# Antibody mutations against a sigma-70 region 4 domain

The site on this target combines a patch of hydrophobic side chains, mostly on helices, with a border of polar and charged groups. A binder has to cover the nonpolar surface while supplying partners for any polar groups it shields from water. The target is an RNA polymerase sigma factor 70 region 4 type 2 domain-containing protein from Sphingomonadaceae, and the binder is an antibody Fv.

Target sequence: MTGIDEDPDRIRAAVAALPEPMRSVFRLHSADGLDYPTIGNRLGISVCEVERQLAAAIVEIGRTLSNAPDG

Starting design: VH: QVQLQQSGPRLVRPSQTLSLTCAISGDSISNWYIFVSWIRQSPSRGLEWLGRTEYILTWRNYYAVSVKSRITVNPDTSRNQFTLQLNSVTPEDTALYYCARDTVTSIGSLYFAYWGQGTLVTVSS VL: QSALTQPASVSGSPGQSITISCTGTSSNIGSGDYVSWYQQHPDKAPKVLLYDVSKRPSGVSSRFSGSKSGNTASLTISGLQAEDQADYHCSSPGLSAPAVFGGGTKLTVL

Predicted structure:
């Protein structure tokens, strides 16, 4: 059961606060389960840009969770 | 300190399924995501990435093309454990198998920050 | 054959500096600053030394440094010590996998 100790609602709030296209890329990847080429086709961006945006989203979400008060 | 402890059988017969488990312990307090990779090492191929289980709101798995048809990686019922299954093994699957915890860097790359101790698996009759 | 080319072996004396090269293509090493390096002592798991070409995780000695030019990355170990005797592996994202590795370099400290 252990391993992830963050409240899913806090993560979803952090995702909602992401700028586009990070937010769309993250949601298509992590919520909808789409592969990189499919995400790229939907958003009109390259696979490389999808990868960069997903990684940027991961970093920004982590920063937001570290800085936000628990509440 | 993050630690990865591996377990599983060391001898597997050809055509059977190789199954390994990786248990993660230590400081997990900052984890909002989990990336766990499986990597094997043999004299003929060196280090070879096999697949990754990741959690970012939902669980997903990615597999190396070379083993995609035969491999499954899954989280255990506890998110502290991860499994590797490799079906229909042959002697060419003999290798030292590692699990590793991946870290995403600020420029969007991944590196293998923590490694298990390794499990030598021999495939022979 | 490994996707990334490393020398099979290098050697040096205590106190010297040595450099291990890792050469790939524009599709892996040349695609960005994503190279990582791992040290592996006999019968031990690899341990990360560098990521993103030149960044050291906490706890890794500043004697380990990295650079990249074009499709070739380099690991430099300064002030060579006996405990540096190990295998060294480079890694980069590639076309067919998120990580491809070099064949490894055996460092001998004389």
């Amino acid at each position: 059961m252990t391993g992830i100790d963050e409240d899913p609602d806090r993560i979803r709030a952090a995702v909602a606060a992401l700028p586009e296209p990070m937010r769309s890329v993250f949601r298509l990847h992590s919520a909808d389960g789409l592969d990189y080429p499919t995400i790229g086709n939907r958003l009109g961006i390259s696979v490389c840009e999808v990868e960069r945006q997903l990684a940027a989203a991961i970093v920004e979400i982590g920063r937001t969770l570290s800085n936000a008060p628990d509440g | 300190q993050v630690q990865l402890q591996q377990s599983g059988p060391r001898l597997v017969r050809p055509s059977q399924t190789l199954s390994l488990t990786c248990a993660i312990s230590g400081d997990s307090i900052s984890n909002w995501y989990i990336f766990v990779s499986w990597i094997r090492q043999s004299p003929s191929r060196g280090l070879e990435w096999l697949g990754r289980t990741e959690y970012i709101l939902t669980w997903r798995n990615y597999y190396a093309v070379s083993v995609k048809s035969r491999i499954t990686v899954n989280p255990d019922t506890s998110r502290n454990q991860f499994t590797l299954q490799l079906n229909s093994v042959t002697p060419e699957d003999t290798a030292l198998y590692y699990c590793a915890r991946d870290t995403v860097t600020s420029i969007g790359s991944l590196y293998f920050a923590y490694w298990g101790q390794g499990t030598l698996v021999t495939v022979s009759s | 054959q490994s996707a990334l080319t490393q020398p099979a072996s290098v050697s040096g004396s205590p106190g010297q500096s040595i450099t291990i090269s890792c050469t790939g293509t524009s599709s892996n090493i040349g695609s960005g600053d994503y190279v990582s390096w791992y040290q592996q002592h006999p019968d031990k798991a690899p341990k990360v030394l560098l990521y993103d070409v030149s960044k050291r995780p906490s706890g890794v000695s500043s004697r380990f440094s990295g650079s990249k030019s074009g499709n070739t990355a380099s690991l430099t170990i300064s002030g060579l010590q006996a405990e540096d005797q190990a295998d060294y592996h480079c890694s980069s994202p590639g076309l067919s996998a998120p990580a491809v590795f070099g064949g490894g370099t055996k460092l001998t400290v004389l």

Every structure and binding outcome described here is computed, not measured. Binder residues carry the prefix H: (heavy chain) or L: (light chain), and target residues have none. Numbering runs sequentially along each chain and follows no antibody scheme. Each mutant is made from, and compared with, the best design so far, called the incumbent.

Mutant 1. H:I29S/H:Y33F alters CDR-H1, where H:Ile29 has no lasting contact and H:Tyr33 rests against Ile58. Predicted affinity is about the same, so the starting design stays. H:Phe33 still meets Ile58, suggesting that the ring serves without its hydroxyl.

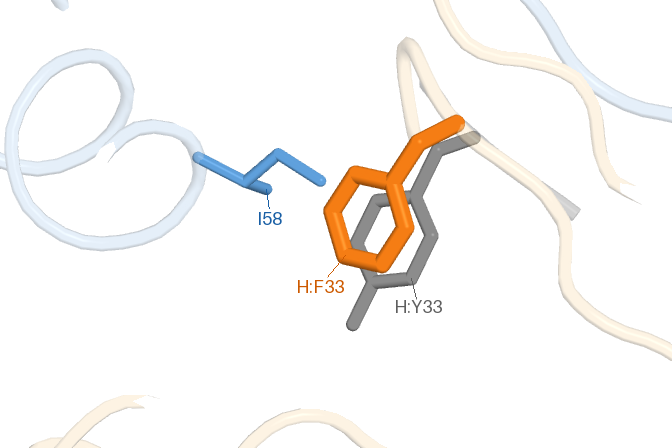
H:Y33F beside Ile58, with the old side chain in gray, the new one in orange and the target in blue. Only one of the repeated predictions is pictured each time, with dashes for its possible hydrogen bonds; the text counts only contacts that most of the models share.

Mutant 2. H:F35A/L:G94R removes a CDR-H1 ring that lies on Ile58 and replaces a CDR-L3 glycine with no regular partner. This mutant is expected to be a much stronger binder and becomes the incumbent. H:Ala35 loses the contact, while L:Arg94 forms a salt bridge with Glu51. The antibody shifts, bringing L:Leu95 onto Leu54 and Ala55 and H:Trp59 onto Ile4, and giving up the hydrogen bond from H:Tyr62 to His29. The charge pair and new light-chain packing probably help, although removing the ring may be what permits the shift.

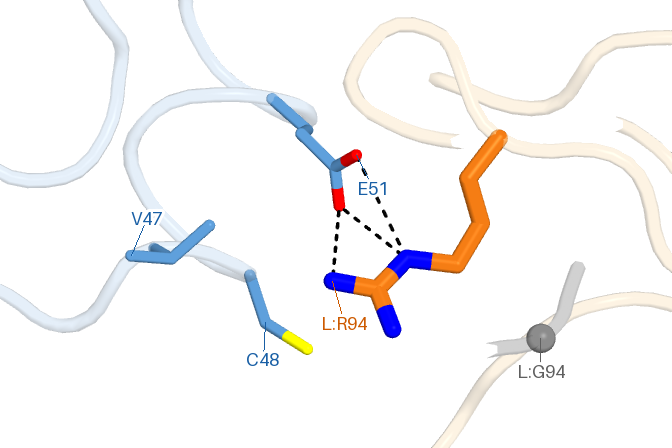
L:G94R with target residues Val47, Cys48 and Glu51.

Mutant 3. In H:N31F/H:R60T, the outgoing asparagine grazes Thr2, while the CDR-H2 arginine lies against His29 and hydrogen-bonds to its backbone. The calculation disfavors the pair. H:Phe31 reaches Glu6, but H:Thr60 holds nothing, so losing the arginine's reach to His29 is a plausible cost.

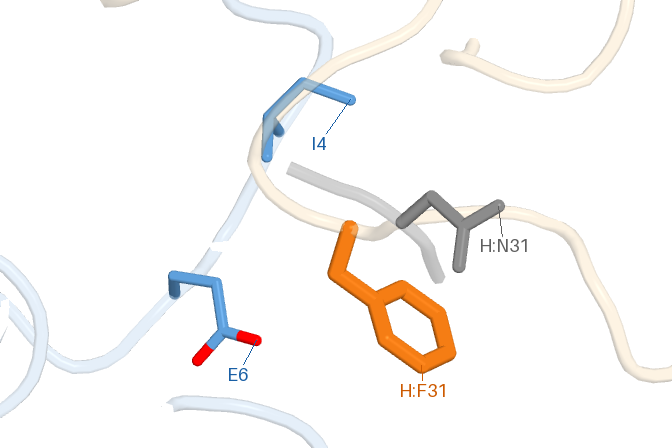
H:N31F with target residues Ile4 and Glu6.

Mutant 4. H:R60H/L:S96M replaces the same arginine and a CDR-L3 serine that sits against Tyr36 and Glu51, hydrogen-bonding to the latter through both backbone and side chain. Predicted affinity is far lower. The antibody cannot be placed reliably, so its new contacts are unknown. Disturbing polar anchors on both chains at once may be the cause.

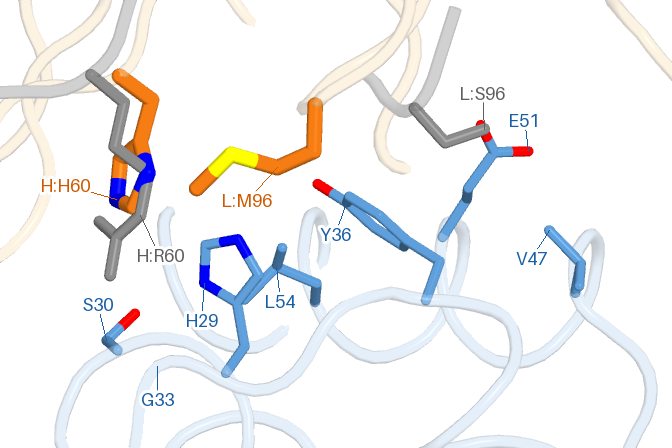
L:S96M/H:R60H overlaid on the incumbent's pose, near target residues His29, Tyr36 and Glu51.

Mutant 5. H:I34W/L:L95F/L:S96W puts aromatics in place of H:Ile34, which touches Met1 and Thr2, L:Leu95 on Leu54 and Ala55, and the serine bonded to Glu51. The modelled interface deteriorates. H:Trp34 finds no partner. Both light-chain rings contact Tyr36 and Glu51, among other residues, but the serine's hydrogen bonds and the leucine's contact with Leu54 disappear. Broader packing apparently fails to make up for the losses.

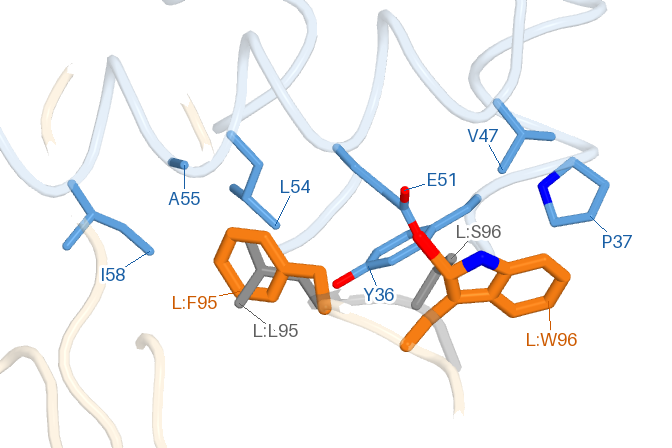
L:L95F/L:S96W among target residues including Tyr36, Glu51, Leu54 and Ala55.

Mutant 6. H:S30V/H:I34L/L:S96H changes a serine with no stable contact, the isoleucine on Met1 and Thr2, and the serine at Glu51. The result is predicted to bind worse. Neither new heavy-chain residue engages the target, while L:His96 keeps the hydrogen bonds to Glu51. However, the pose moves, separating H:Trp32 from Phe26 and both H:Tyr55 and H:Trp59 from Ile4. Fit may therefore matter at L:96 alongside hydrogen bonding, though the other mutations could also cause the movement.

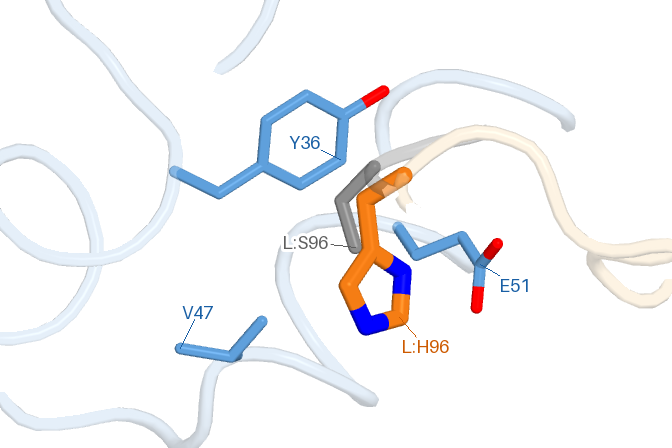
L:S96H with target residues Tyr36, Val47 and Glu51.

Mutant 7. H:I29E/L:S96G places a charge at noncontacting H:Ile29 and removes the serine side chain from Tyr36 and Glu51. A weaker binder is expected. H:Glu29 only brushes Thr2 and Ser66, and L:Gly96 retains just a faint contact with Tyr36. The missing bonds to Glu51 are the likeliest explanation.

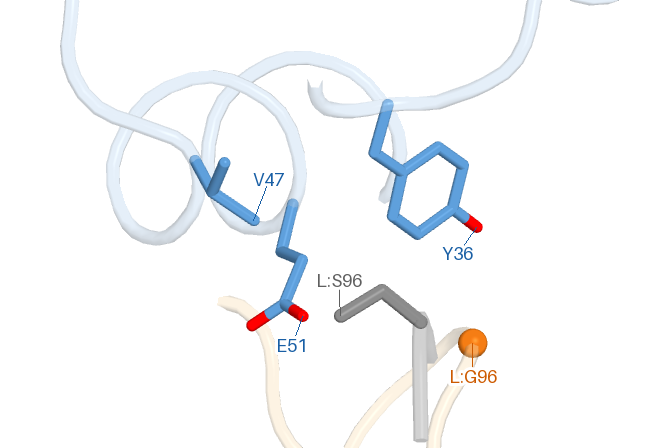
L:S96G with target residues Tyr36, Val47 and Glu51.

Mutant 8. H:N31R/H:Y33D/H:Y55L replaces the asparagine near Thr2, the tyrosine on Ile58 and a CDR-H2 tyrosine on Gly3 and Ile4. Predicted affinity is lower. H:Arg31 has no consistent partner, H:Leu55 keeps Ile4, and H:Asp33 hardly reaches Ile58. Exchanging a ring for a carboxylate beside this hydrophobic residue is probably unfavorable.

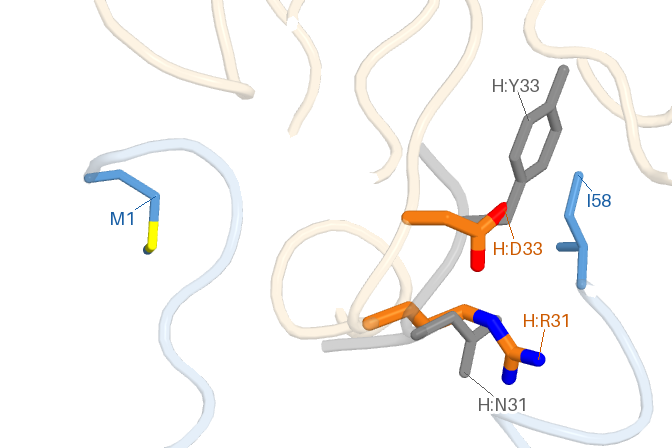
H:N31R/H:Y33D with target residues Met1 and Ile58.

Mutant 9. H:S30M/H:Y33F changes the noncontacting CDR-H1 serine and the tyrosine on Ile58. The calculation shows no clear preference, and the incumbent stays. H:Met30 remains out of contact and H:Phe33 preserves the packing on Ile58, again implying that the hydroxyl is dispensable.

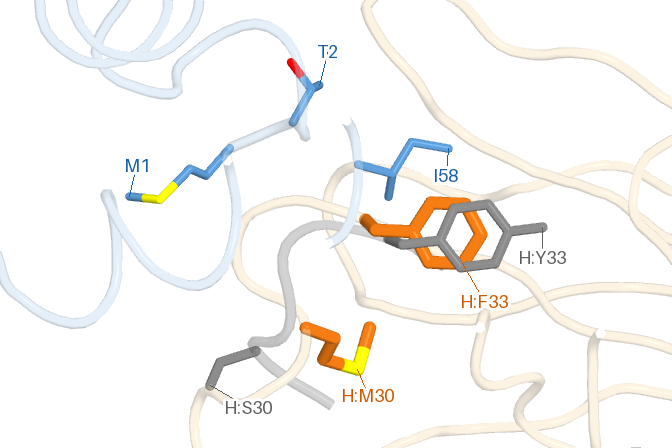
H:S30M/H:Y33F with target residues Met1, Thr2 and Ile58.

Mutant 10. L:L95I/L:S96D alters the leucine on Leu54 and Ala55 and its neighbor bonded to Glu51. This combination is predicted to bind worse. L:Ile95 keeps the leucine's partners, but L:Asp96 bonds to His29 and Tyr36 instead of Glu51, and H:Arg60 no longer rests on His29. Repulsion between the aspartate and Glu51 could explain the rearrangement.

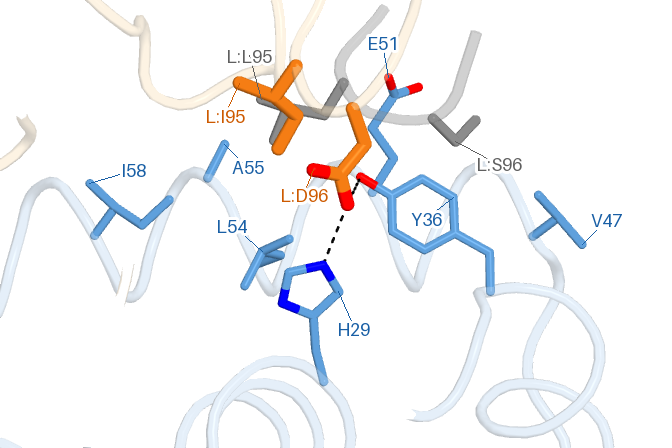
L:L95I/L:S96D among target residues including His29, Tyr36, Glu51 and Leu54.

Mutant 11. H:I29G/H:N31S/H:W32F shrinks two CDR-H1 residues with little or no contact, plus H:Trp32, which lies among Ile11, Phe26, Ile58, Ile61, Gly62 and Leu65. Predicted affinity is essentially unchanged, and the mutations are not kept. H:Phe32 gives up Ile11 and Gly62 but holds the rest, so a smaller aromatic seems sufficient.

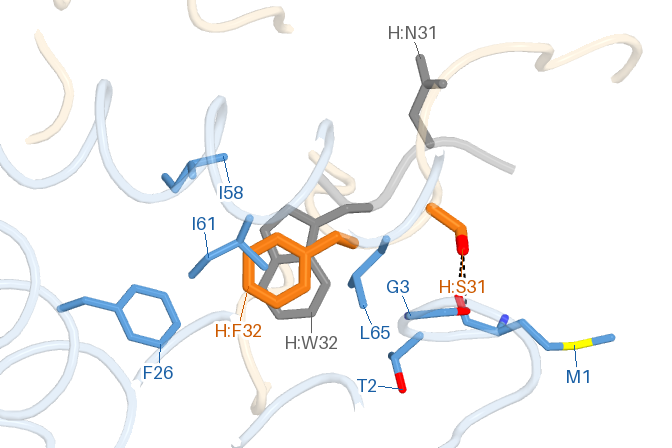
H:N31S/H:W32F with target residues including Thr2, Phe26, Ile58, Ile61 and Leu65.

Mutant 12. H:W59M/H:R60S/H:V104F replaces the tryptophan on Ile4, the arginine at His29 and a CDR-H3 valine on Ala55 and Val59. It is disfavored by the calculation. H:Met59 loses contact, H:Ser60 only skims His29, and H:Phe104 meets Ala55 and Ile58. Elsewhere, H:Tyr62 regains its bond to His29 and H:Trp32 leaves Phe26. The arginine's removal is again a suspect, though added bulk at H:104 may contribute.

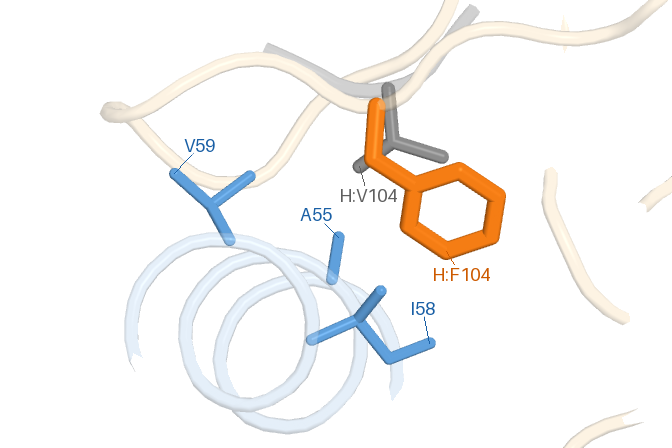
H:V104F with target residues Ala55, Ile58 and Val59.

Mutant 13. H:S30F/H:Y55W enlarges the noncontacting serine and the ring on Gly3 and Ile4. The modelled interface is about as good as before, leaving the incumbent in place. H:Phe30 finds no partner and H:Trp55 covers the same residues as the tyrosine, so the extra size appears to add little.

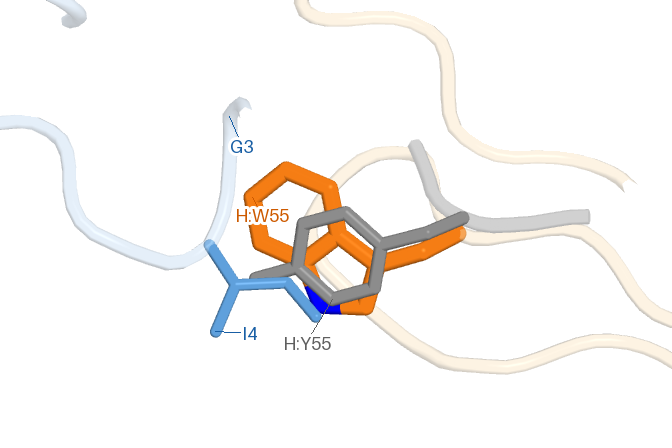
H:Y55W with target residues Gly3 and Ile4.

Mutant 14. H:N31S/H:W32F/H:D102G changes the asparagine near Thr2, the tryptophan in the hydrophobic patch and a CDR-H3 aspartate without a persistent contact. Predicted binding stays level, and nothing is carried forward. H:Phe32 keeps all the tryptophan's partners except Gly62, and H:Gly102 stays clear of the target. This supports phenylalanine as a workable substitute.

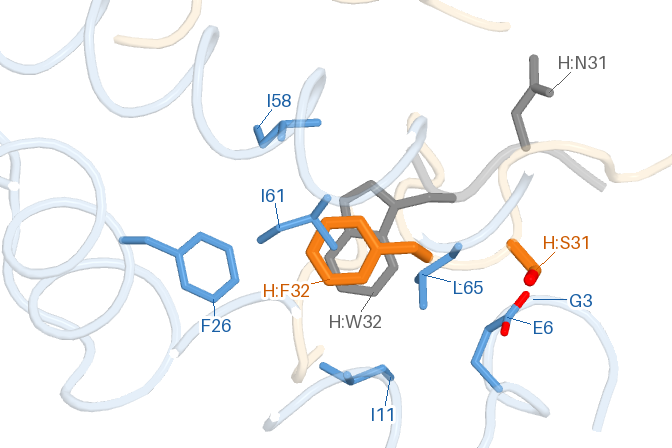
H:N31S/H:W32F with target residues including Gly3, Ile11, Phe26, Ile58 and Leu65.

Mutant 15. H:Y55K/H:I107S/L:P93F replaces the tyrosine on Gly3 and Ile4, a CDR-H3 isoleucine grazing Arg52, and a noncontacting CDR-L3 proline. The modelled interface improves, and this mutant becomes the incumbent. Neither H:Lys55 nor L:Phe93 holds the target, and H:Ser107 only brushes Arg52 and Ala55, so their own contacts do not explain the gain. The pose shifts, however, adding hydrogen bonds from the H:Ile56 backbone to Ser30 and from H:Arg60 to the His29 side chain and Leu34 backbone. The benefit is probably indirect and cannot be assigned to one mutation.

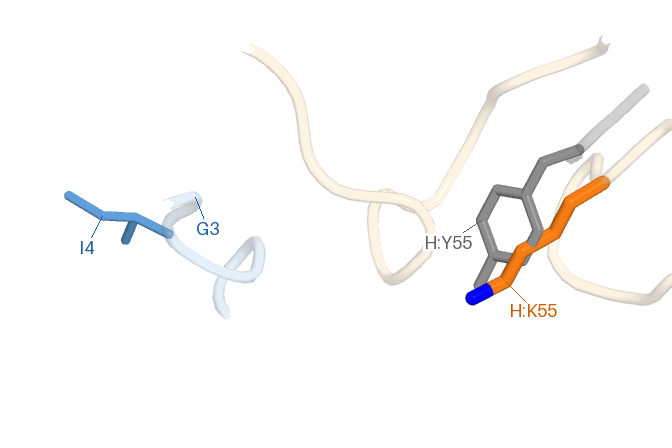
H:Y55K with target residues Gly3 and Ile4.

The best design overall is mutant 15, which carries H:F35A/H:Y55K/H:I107S/L:P93F/L:G94R. It is predicted to bind far better than the starting design, with moderate confidence in the modelled interface.

Final design: VH: QVQLQQSGPRLVRPSQTLSLTCAISGDSISNWYIAVSWIRQSPSRGLEWLGRTEKILTWRNYYAVSVKSRITVNPDTSRNQFTLQLNSVTPEDTALYYCARDTVTSSGSLYFAYWGQGTLVTVSS VL: QSALTQPASVSGSPGQSITISCTGTSSNIGSGDYVSWYQQHPDKAPKVLLYDVSKRPSGVSSRFSGSKSGNTASLTISGLQAEDQADYHCSSFRLSAPAVFGGGTKLTVL

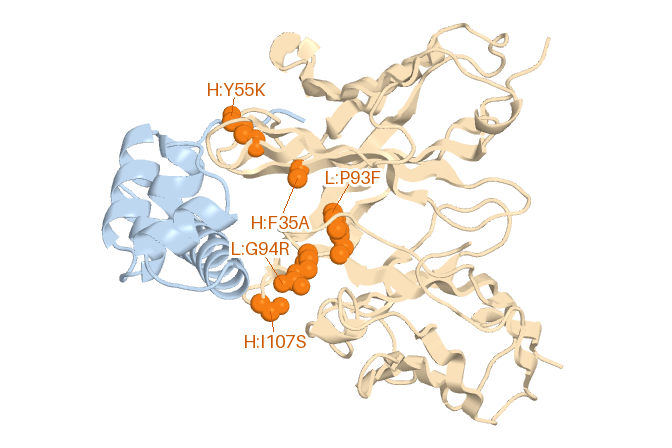
The final complex, with the target in pale blue, the binder in pale orange and side chains that differ from the start as orange spheres.

The predictions favor a binder with a hydrophobic center and polar anchors from both chains. At the center, tryptophan or phenylalanine at H:32 covers Phe26, Ile58, Ile61 and Leu65, and tyrosine or phenylalanine at H:33 rests on Ile58. The aliphatic residues H:Ile56, H:Leu57, H:Val104 and L:Leu95 complete the packing across Phe26, Leu54, Ala55 and Ile58. At the border, the favored arrangement has arginine at H:60 bonding to His29 and the Leu34 backbone, with arginine at L:94 and a small hydrogen-bonding serine at L:96 engaging Glu51.

The calculation disfavors every mutant that replaces H:Arg60 or L:Ser96, although each also carries other mutations. It likewise argues against aspartate beside Ile58 or Glu51 and against paired bulky aromatics at L:95 and L:96. Larger side chains at H:30, which does not engage the target, bring no predicted gain.